# Recognition of a DUF4286 domain-containing protein by a nanobody

The target is a DUF4286 domain-containing protein: MRQISFNRRSNRILYNITISLEARIFPEWLAFMKENHIPKVFETGCFSGYKICRIIDESTKNYSVSLQYFAVNEEKFRLYSKEFAPSLQMEYSVRFGSNAPAFTTVLHALEEGEIASEIEPSKN

The starting binder is a nanobody, numbered sequentially along its chain: EVQLVESGGGLVQAGGSLRLFCAASGFTTDGYRMAWLRQAPGKRREWVALIDDEGRTGYADSVKDRFTISRDNAKNTVSLQMNSLKPEDTAIYFCARLDGLTIYLWGQGTQVTVSS

Structure prediction before any mutation:
Amino acid sequence: MRQISFNRRSNRILYNITISLEARIFPEWLAFMKENHIPKVFETGCFSGYKICRIIDESTKNYSVSLQYFAVNEEKFRLYSKEFAPSLQMEYSVRFGSNAPAFTTVLHALEEGEIASEIEPSKN
Amino acid sequence: EVQLVESGGGLVQAGGSLRLFCAASGFTTDGYRMAWLRQAPGKRREWVALIDDEGRTGYADSVKDRFTISRDNAKNTVSLQMNSLKPEDTAIYFCARLDGLTIYLWGQGTQVTVSS
Repeated sequence: MRQISFNRRSNRILYNITISLEARIFPEWLAFMKENHIPKVFETGCFSGYKICRIIDESTKNYSVSLQYFAVNEEKFRLYSKEFAPSLQMEYSVRFGSNAPAFTTVLHALEEGEIASEIEPSKN
Repeated sequence: EVQLVESGGGLVQAGGSLRLFCAASGFTTDGYRMAWLRQAPGKRREWVALIDDEGRTGYADSVKDRFTISRDNAKNTVSLQMNSLKPEDTAIYFCARLDGLTIYLWGQGTQVTVSS
């Protein structure tokens, strides 16, 4: 039986932002986020990665997006929230707060795993 | 009927000062994050200053140490003191009420023009 390999690193705090926008402004929104906003968020040193996903909703014409930041740890997320979030949120709000409204959800990761690939066969 | 009305704009020479006022009606500003935004001709709107419901303030790098946001609860106003004005500060200035990342309300704006 082959041994299942696991990702041993887990980010405990996921900082999720849900954005609702019209599809016509998505390219401009994405460019702003990738070229300006996300780099500034990472300059704080509080996050180790991010993911942008389209939220699939067949019942609406709105183009909904999830942006998740993976906090380095709880202490770094608290630092971000206290010292950096107000200014960075204002930068977002002034640019897109009316036509790409957003709300945040703080998630505590409880469990994750994956099915192992055949990278490291084991001998028993 | 919830309103924000900006005032105090005008023409000023570079190096001069202006004070803008934002009068709120239909709500009290001390319960909200309030901000000053500006938009120059042909440019996108940018943030200038914010004051939160705890009285904490923040500033865009371009105006830091020159501009001061404050709240007067007795008059239900938010103001922006602008010192050492530069031609680059020429813009329509807006007062805004925010909820998190969403702009709830803003006014019609007041024009500030800084001549060289």

All structures and effects described here are computed predictions, and real binding may differ.

## 1. Mutant R33I, L50I, G100S

Our model estimates that R33I, L50I and G100S together diminish binding. In the starting binder, R33 of CDR1 hydrogen-bonds to target Q89, L50 of CDR2 rests against target P86 and M90, and G100 of CDR3 grazes target S93. An isoleucine side chain cannot make that hydrogen bond, but the mutant is not placed reliably, so the cause stays open. The starting sequence remains the working design.

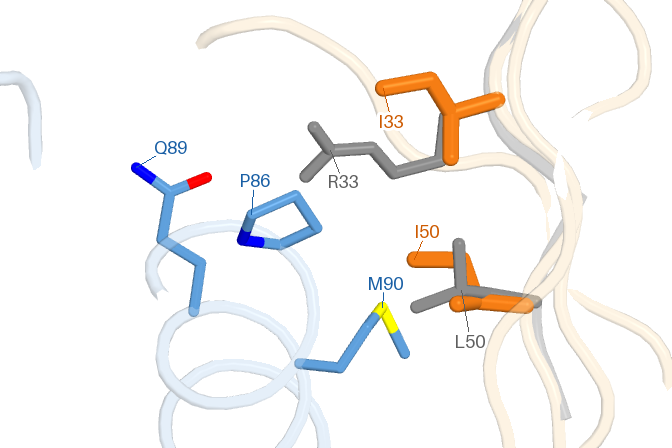
L50I and R33I overlaid on the earlier pose near target P86, Q89 and M90, with old side chains gray, new ones orange and target residues blue. The close-ups each come from a single predicted structure, whose polar contacts are dashed; only those that persist from model to model count as bonds in the text.

## 2. Mutant R56Y, L101S, I103L

With R56Y, L101S and I103L, predicted binding worsens. Binder L101, in CDR3, lies against target Q89, Y92, A102 and T104, and binder I103 meets target S93 and G97. Binder R56, in CDR2, has no steady partner. Serine would offer much less nonpolar surface than leucine, a plausible cost, although the new pose is uncertain. The mutations are dropped.

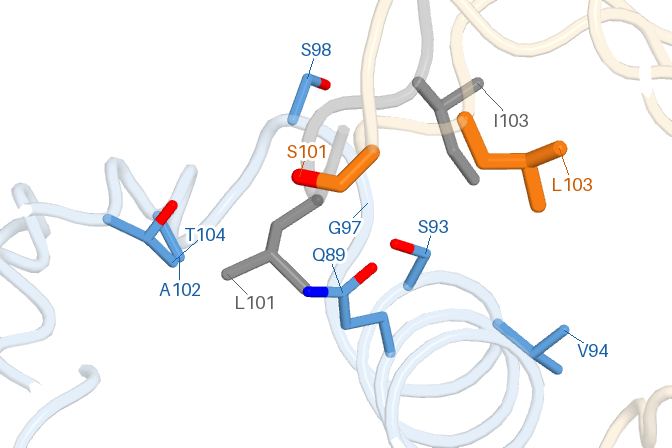
L101S and I103L near target Q89, S93, G97, A102 and T104.

## 3. Mutant L98I, L101Q, T102V

Should L98I, L101Q and T102V be made, recognition is expected to deteriorate. In the working design's CDR3, L98 touches target M90, while T102 touches target P101 and hydrogen-bonds to the backbone of target A102. Valine lacks threonine's hydroxyl, and glutamine makes binder position 101 polar. Either could matter, but no dependable complex emerges, and the working design stands.

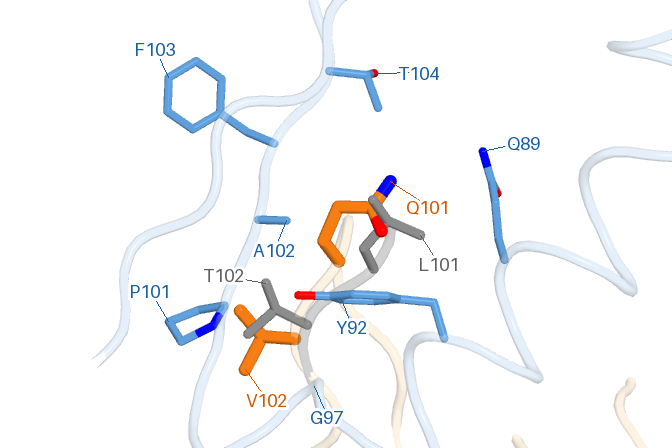
L101Q and T102V overlaid on the earlier pose near target Y92, P101 and A102.

## 4. Mutant L101V, T102D

Carrying L101V and T102D, the nanobody is predicted to bind more weakly than the working design. Valine may be too short to span the patch around target Y92 and T104, and aspartate would bring charge beside nonpolar target P101 and A102. Without a trustworthy pose, both ideas remain inferences. Neither mutation is kept.

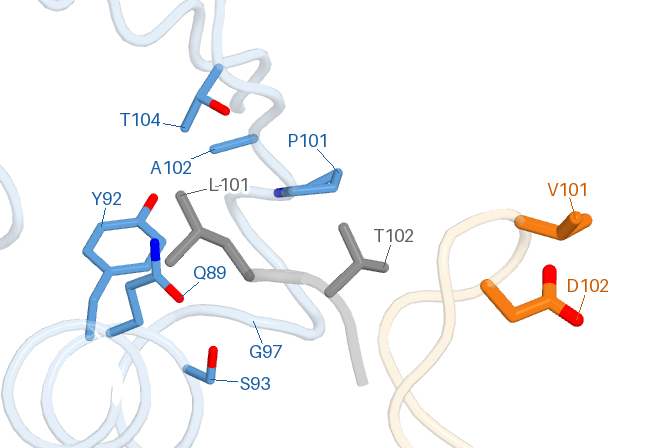
L101V and T102D overlaid on the earlier pose near target Y92, P101, A102 and T104.

## 5. Mutant T29V, G58R

For T29V and G58R, the prediction is enhanced binding. Binder G58, in CDR2, has no steady contact, whereas arginine reaches the backbone of target K82 and E83 with hydrogen bonds and leans on target P86. Its length and hydrogen-bond donors seem well suited to this helical stretch. Binder position 29, in CDR1, stays out of contact, so G58R is the likelier contributor, though it is not tested alone. Both mutations enter the working design.

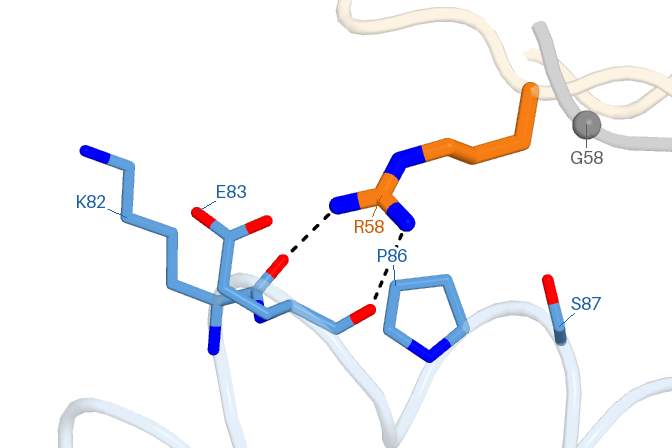
G58R near target K82, E83, P86 and S87.

## 6. Mutant R58I, T102L

In the modelled complex, the R58I, T102L mutant binds far less favorably than the working design. Both replacements remove hydrogen-bonding groups: binder R58 engages the backbone of target K82 and E83, and binder T102 that of target A102. Hydrocarbon side chains cannot do the same, which may explain why the mutant finds no clear position. It is set aside.

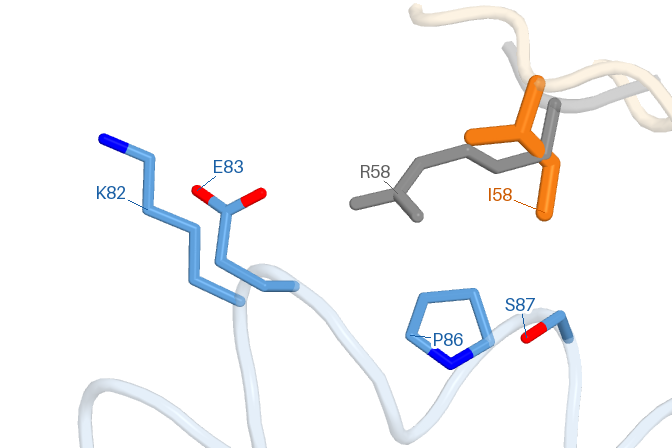
R58I near target K82, E83, P86 and S87.

## 7. Mutant L98F, L101F

Our model estimates that L98F and L101F boost binding. Binder F98 keeps the contact with target M90. Binder F101 retains leucine's packing partners and its backbone hydrogen bond to target S93, and also reaches target I17. The larger rings plausibly fill this site, where helix meets strand, more completely. Elsewhere, binder L37 gains contact with target M90, while binder W47 loses target V94 and binder R58 loses its bond to target K82. Both mutations are carried forward.

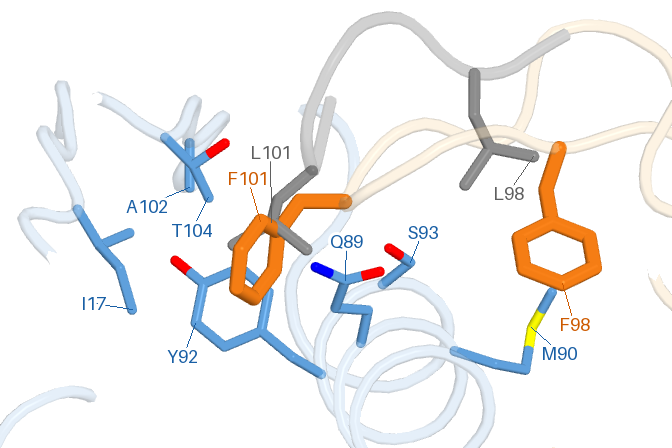
L101F and L98F near target I17, M90, Y92, S93 and T104.

## 8. Mutant R58H, F101I

With R58H and F101I, predicted binding worsens sharply. In the working design, R58 forms a salt bridge with target E83 and hydrogen-bonds to its backbone. The shorter, mostly neutral histidine only rests on target P86. Binder I101 loses target I17 and Y92. Reduced reach at both sites probably contributes, and the working design is unchanged.

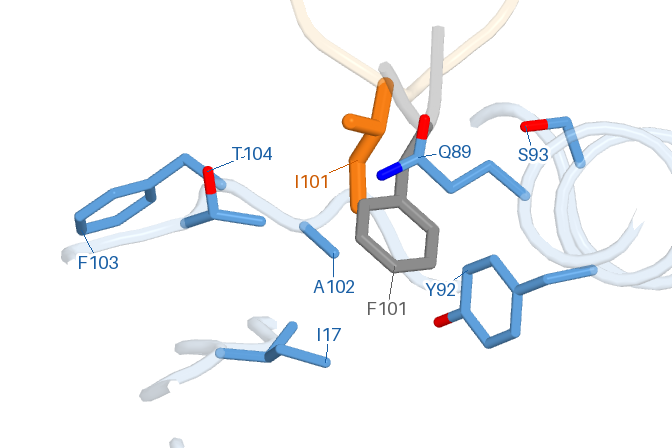
F101I near target I17, Q89, Y92, A102 and T104.

## 9. Mutant F98W, G100I, T102N

Should F98W, G100I and T102N be made, recognition is expected to deteriorate greatly. Binder W98 touches target P86 as well as M90, and binder I100 and N102 replace glancing contacts with backbone hydrogen bonds to target S93. Some packing is lost elsewhere, including binder L37 against target M90, but the contacts do not explain so large a decline. The mutant is discarded.

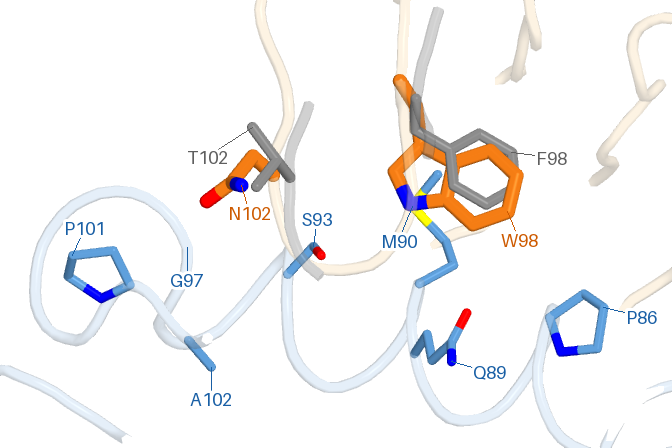
F98W and T102N near target P86, M90, S93 and A102.

## 10. Mutant L50Y, F101D, I103T

Carrying L50Y, F101D and I103T, the nanobody is a weaker binder in the model. Binder D101 makes hydrogen bonds to target Q89 and T104 but gives up the ring's broad packing. Binder position 103 leaves target M90, S93 and V94 for P101, and position 50 trades target P86 and S87 for M90. The polar contacts apparently do not repay the lost nonpolar ones. Nothing is retained.

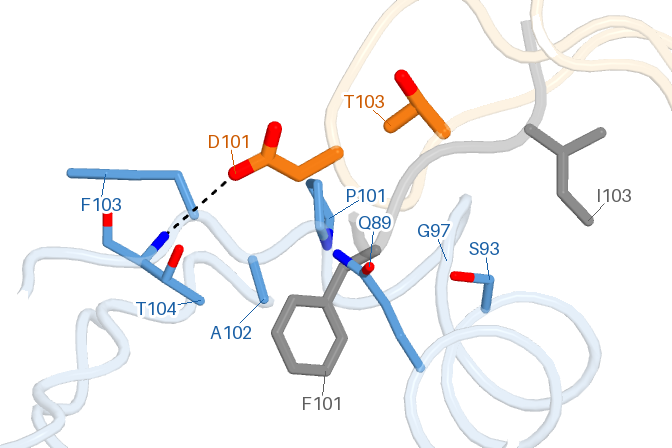
F101D and I103T near target Q89, S93, P101, F103 and T104.

## 11. Mutant R33N, R56S, T102P

For R33N, R56S and T102P, the prediction is greatly reduced binding. In the working design, R56 lies against target K82, while R33 and T102 only skim the surface. Proline restricts the backbone and could distort CDR3 between binder F101 and I103, but the mutant's placement is too uncertain to confirm this. The working design stands.

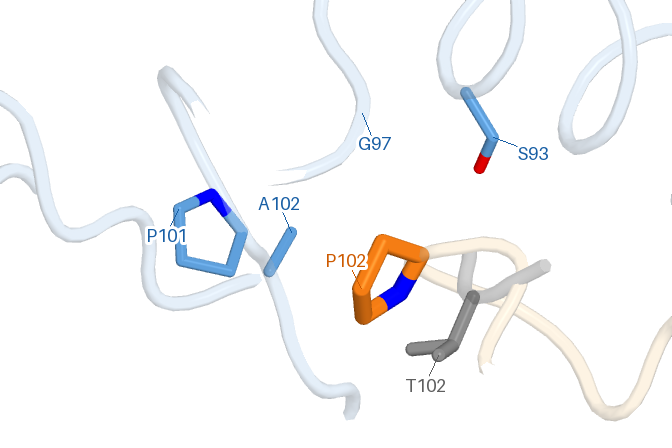
T102P near target S93, G97, P101 and A102.

## 12. Mutant R56E, F98G

In the modelled complex, the R56E, F98G mutant binds less favorably than the working design. Binder E56 turns a like-charge pairing with target K82 into a salt bridge. However, binder G98 no longer touches target M90, and binder F101 loses its backbone bond to target S93. Removing the ring may loosen CDR3 enough to outweigh any electrostatic benefit. Both mutations are dropped.

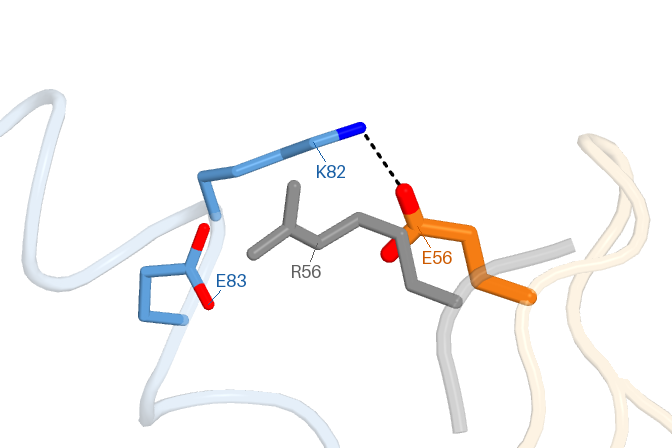
R56E near target K82 and E83.

## 13. Mutant L50I, F98L

Our model estimates that L50I and F98L diminish binding. Binder position 50 shifts from target P86 and S87 to M90, which binder L98 also still touches. Isoleucine's branching may fit the helix less well, or leucine may cover the methionine less fully than a ring does. The two effects cannot be separated, and neither mutation is kept.

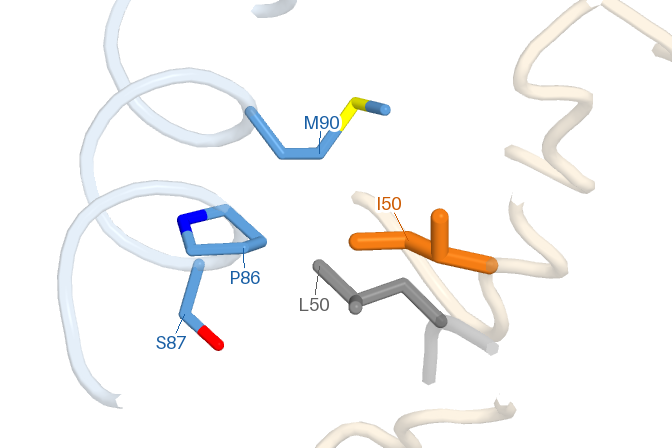
L50I near target P86, S87 and M90.

## 14. Mutant R33E, R56F, T102V

With R33E, R56F and T102V, predicted binding worsens markedly. Binder position 33 loses its faint contact with target P86 and Q89, and binder F56 only brushes target K82, against which arginine rests. Binder V102 gains a backbone hydrogen bond to target S93. These modest changes leave the size of the loss unexplained. The working design is unchanged.

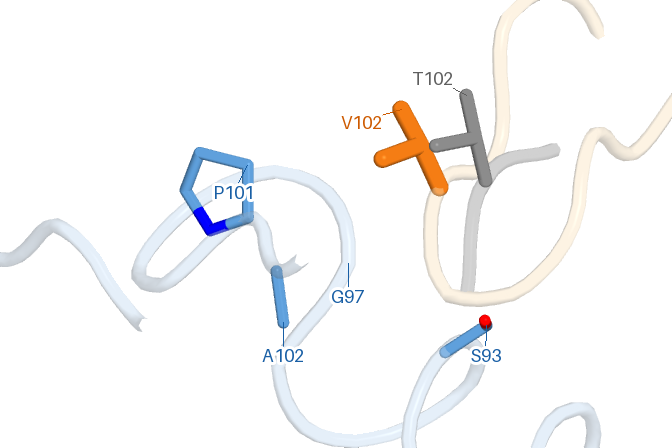
T102V near target S93, G97, P101 and A102.

## 15. Mutant A35M, F101T

Should A35M and F101T be made, recognition is expected to deteriorate severely. Binder A35, in CDR1, sits at the edge of target M90, where a long side chain might crowd the interface. Threonine is probably too small to replace the ring against target I17 and Y92. No reliable pose is available to test either idea, and the mutant is set aside.

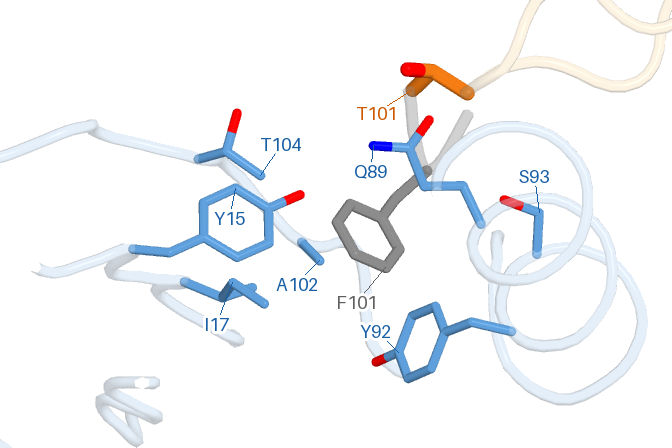
F101T near target Y15, I17, Y92, A102 and T104.

## 16. Mutant R33N, D52L, E54D

Carrying R33N, D52L and E54D, the nanobody is predicted to bind more strongly than the working design. In CDR2, binder D52 has no steady partner, whereas L52 settles against the nonpolar ring of target P86. Binder L50 also regains target M90, and binder R56 hydrogen-bonds to the backbone of target K82. Binder N33 and D54 make no lasting contact, so the leucine is a plausible but unproven source of the gain. All three mutations join the working design.

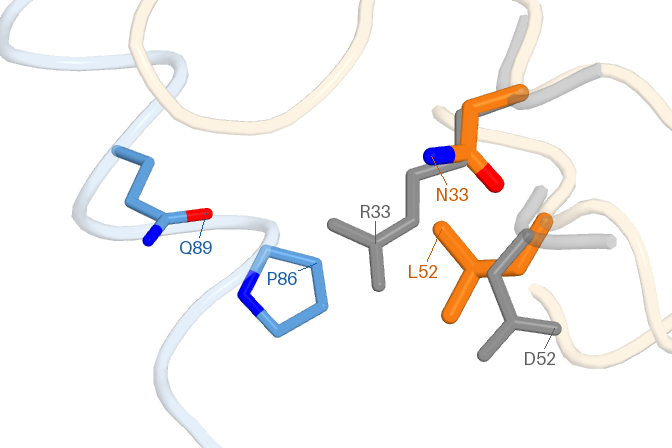
R33N and D52L near target P86 and Q89.

## 17. Mutant F98L, F101D

For F98L and F101D, the prediction is much weaker binding. Binder L98 still meets target M90, but binder D101 keeps only target Q89, losing I17, Y92, A102, T104 and the backbone bond to S93. A short, charged side chain appears ill suited to this largely nonpolar patch. The working design keeps both phenylalanines.

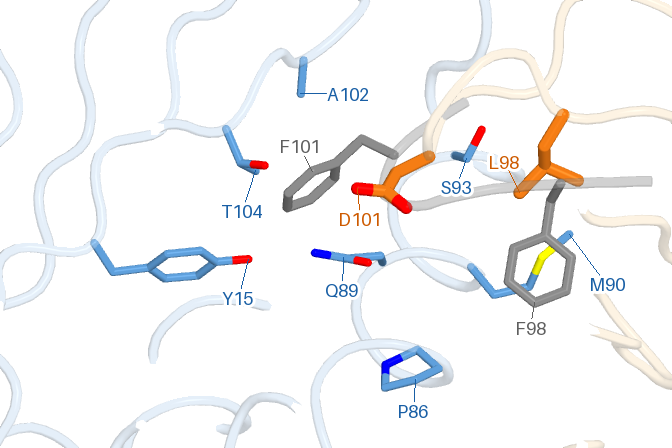
F101D and F98L near target Q89, M90, S93, A102 and T104.

## 18. Mutant R56K, F98L, F101Q

In the modelled complex, the R56K, F98L, F101Q mutant binds far less favorably than the working design. Binder K56 puts positive charge near target K82 without arginine's hydrogen bond. Binder L98 stays on target M90, and binder Q101 preserves the backbone bond to target S93 but packs only against target A102. That bond seems insufficient without the surrounding packing. The mutations are dropped.

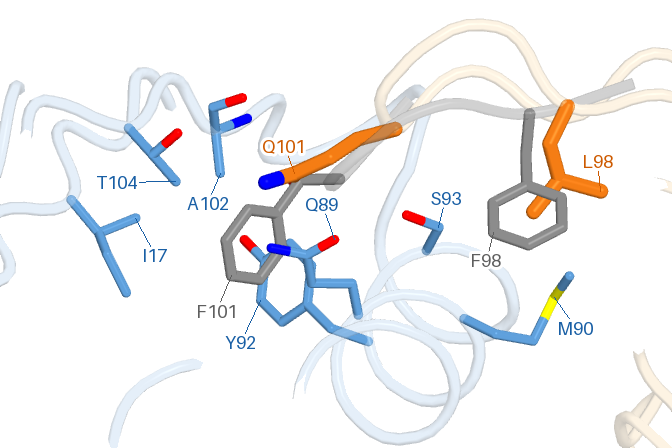
F101Q and F98L near target I17, M90, Y92, S93 and A102.

## 19. Mutant R56Y, G100F, I103R

Our model estimates that R56Y, G100F and I103R greatly diminish binding. Binder I103 covers target M90, S93 and V94, where arginine's charge could be costly to bury. Phenylalanine at binder position 100 may strain the loop, and tyrosine at 56 may forfeit the bond to target K82. The pose is too uncertain to tell these possibilities apart, and the working design stands.

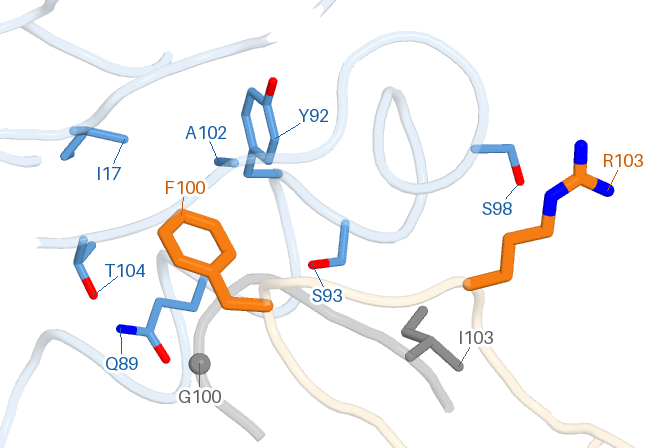
G100F and I103R near target I17, Q89, Y92, S93 and S98.

## What the target asks of a binder

The best design is mutant 16, which carries T29V, R33N, D52L, E54D, G58R, L98F and L101F. Its interface is modelled with confidence, and it is predicted to bind far better than the starting nanobody.

Its sequence is: EVQLVESGGGLVQAGGSLRLFCAASGFTVDGYNMAWLRQAPGKRREWVALILDDGRTRYADSVKDRFTISRDNAKNTVSLQMNSLKPEDTAIYFCARFDGFTIYLWGQGTQVTVSS

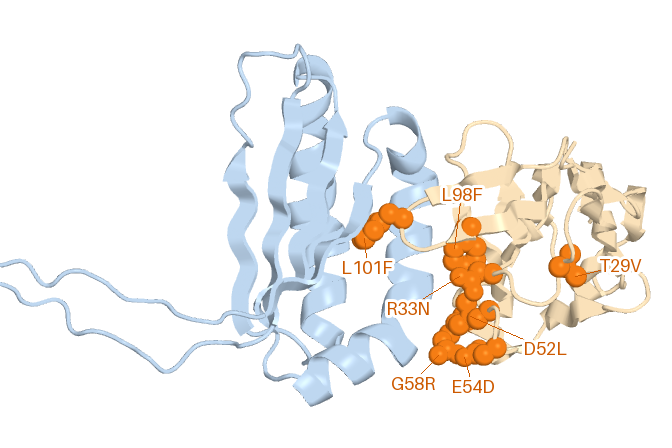
The final complex, with the target pale blue, the binder pale orange and side chains that differ from the start as orange spheres.

The predictions favor broad nonpolar coverage of the target's helical face at P86, S87, M90 and V94. The binder supplies it with L37 and W47 in the framework, L50 and L52 in CDR2, and F98 and I103 in CDR3. They also favor an aromatic ring at binder position 101, spanning target Q89 and Y92 on the helix and I17, A102 and T104 on the strands, while its backbone bonds to target S93. At the polar edge, they favor arginine at binder position 58, paired with target E83, and accommodate binder R56 bonded to the backbone of target K82.

The predictions disfavor mutants with small or polar residues at binder position 101, polar or charged ones at 103, glycine at 98, or replacements for L50 and R58. Every mutant altering binder G100 or T102 also fares worse, although both end up making little contact, perhaps because they help shape CDR3. Since all the mutations are tested in combination, these preferences are inferred from recurring patterns.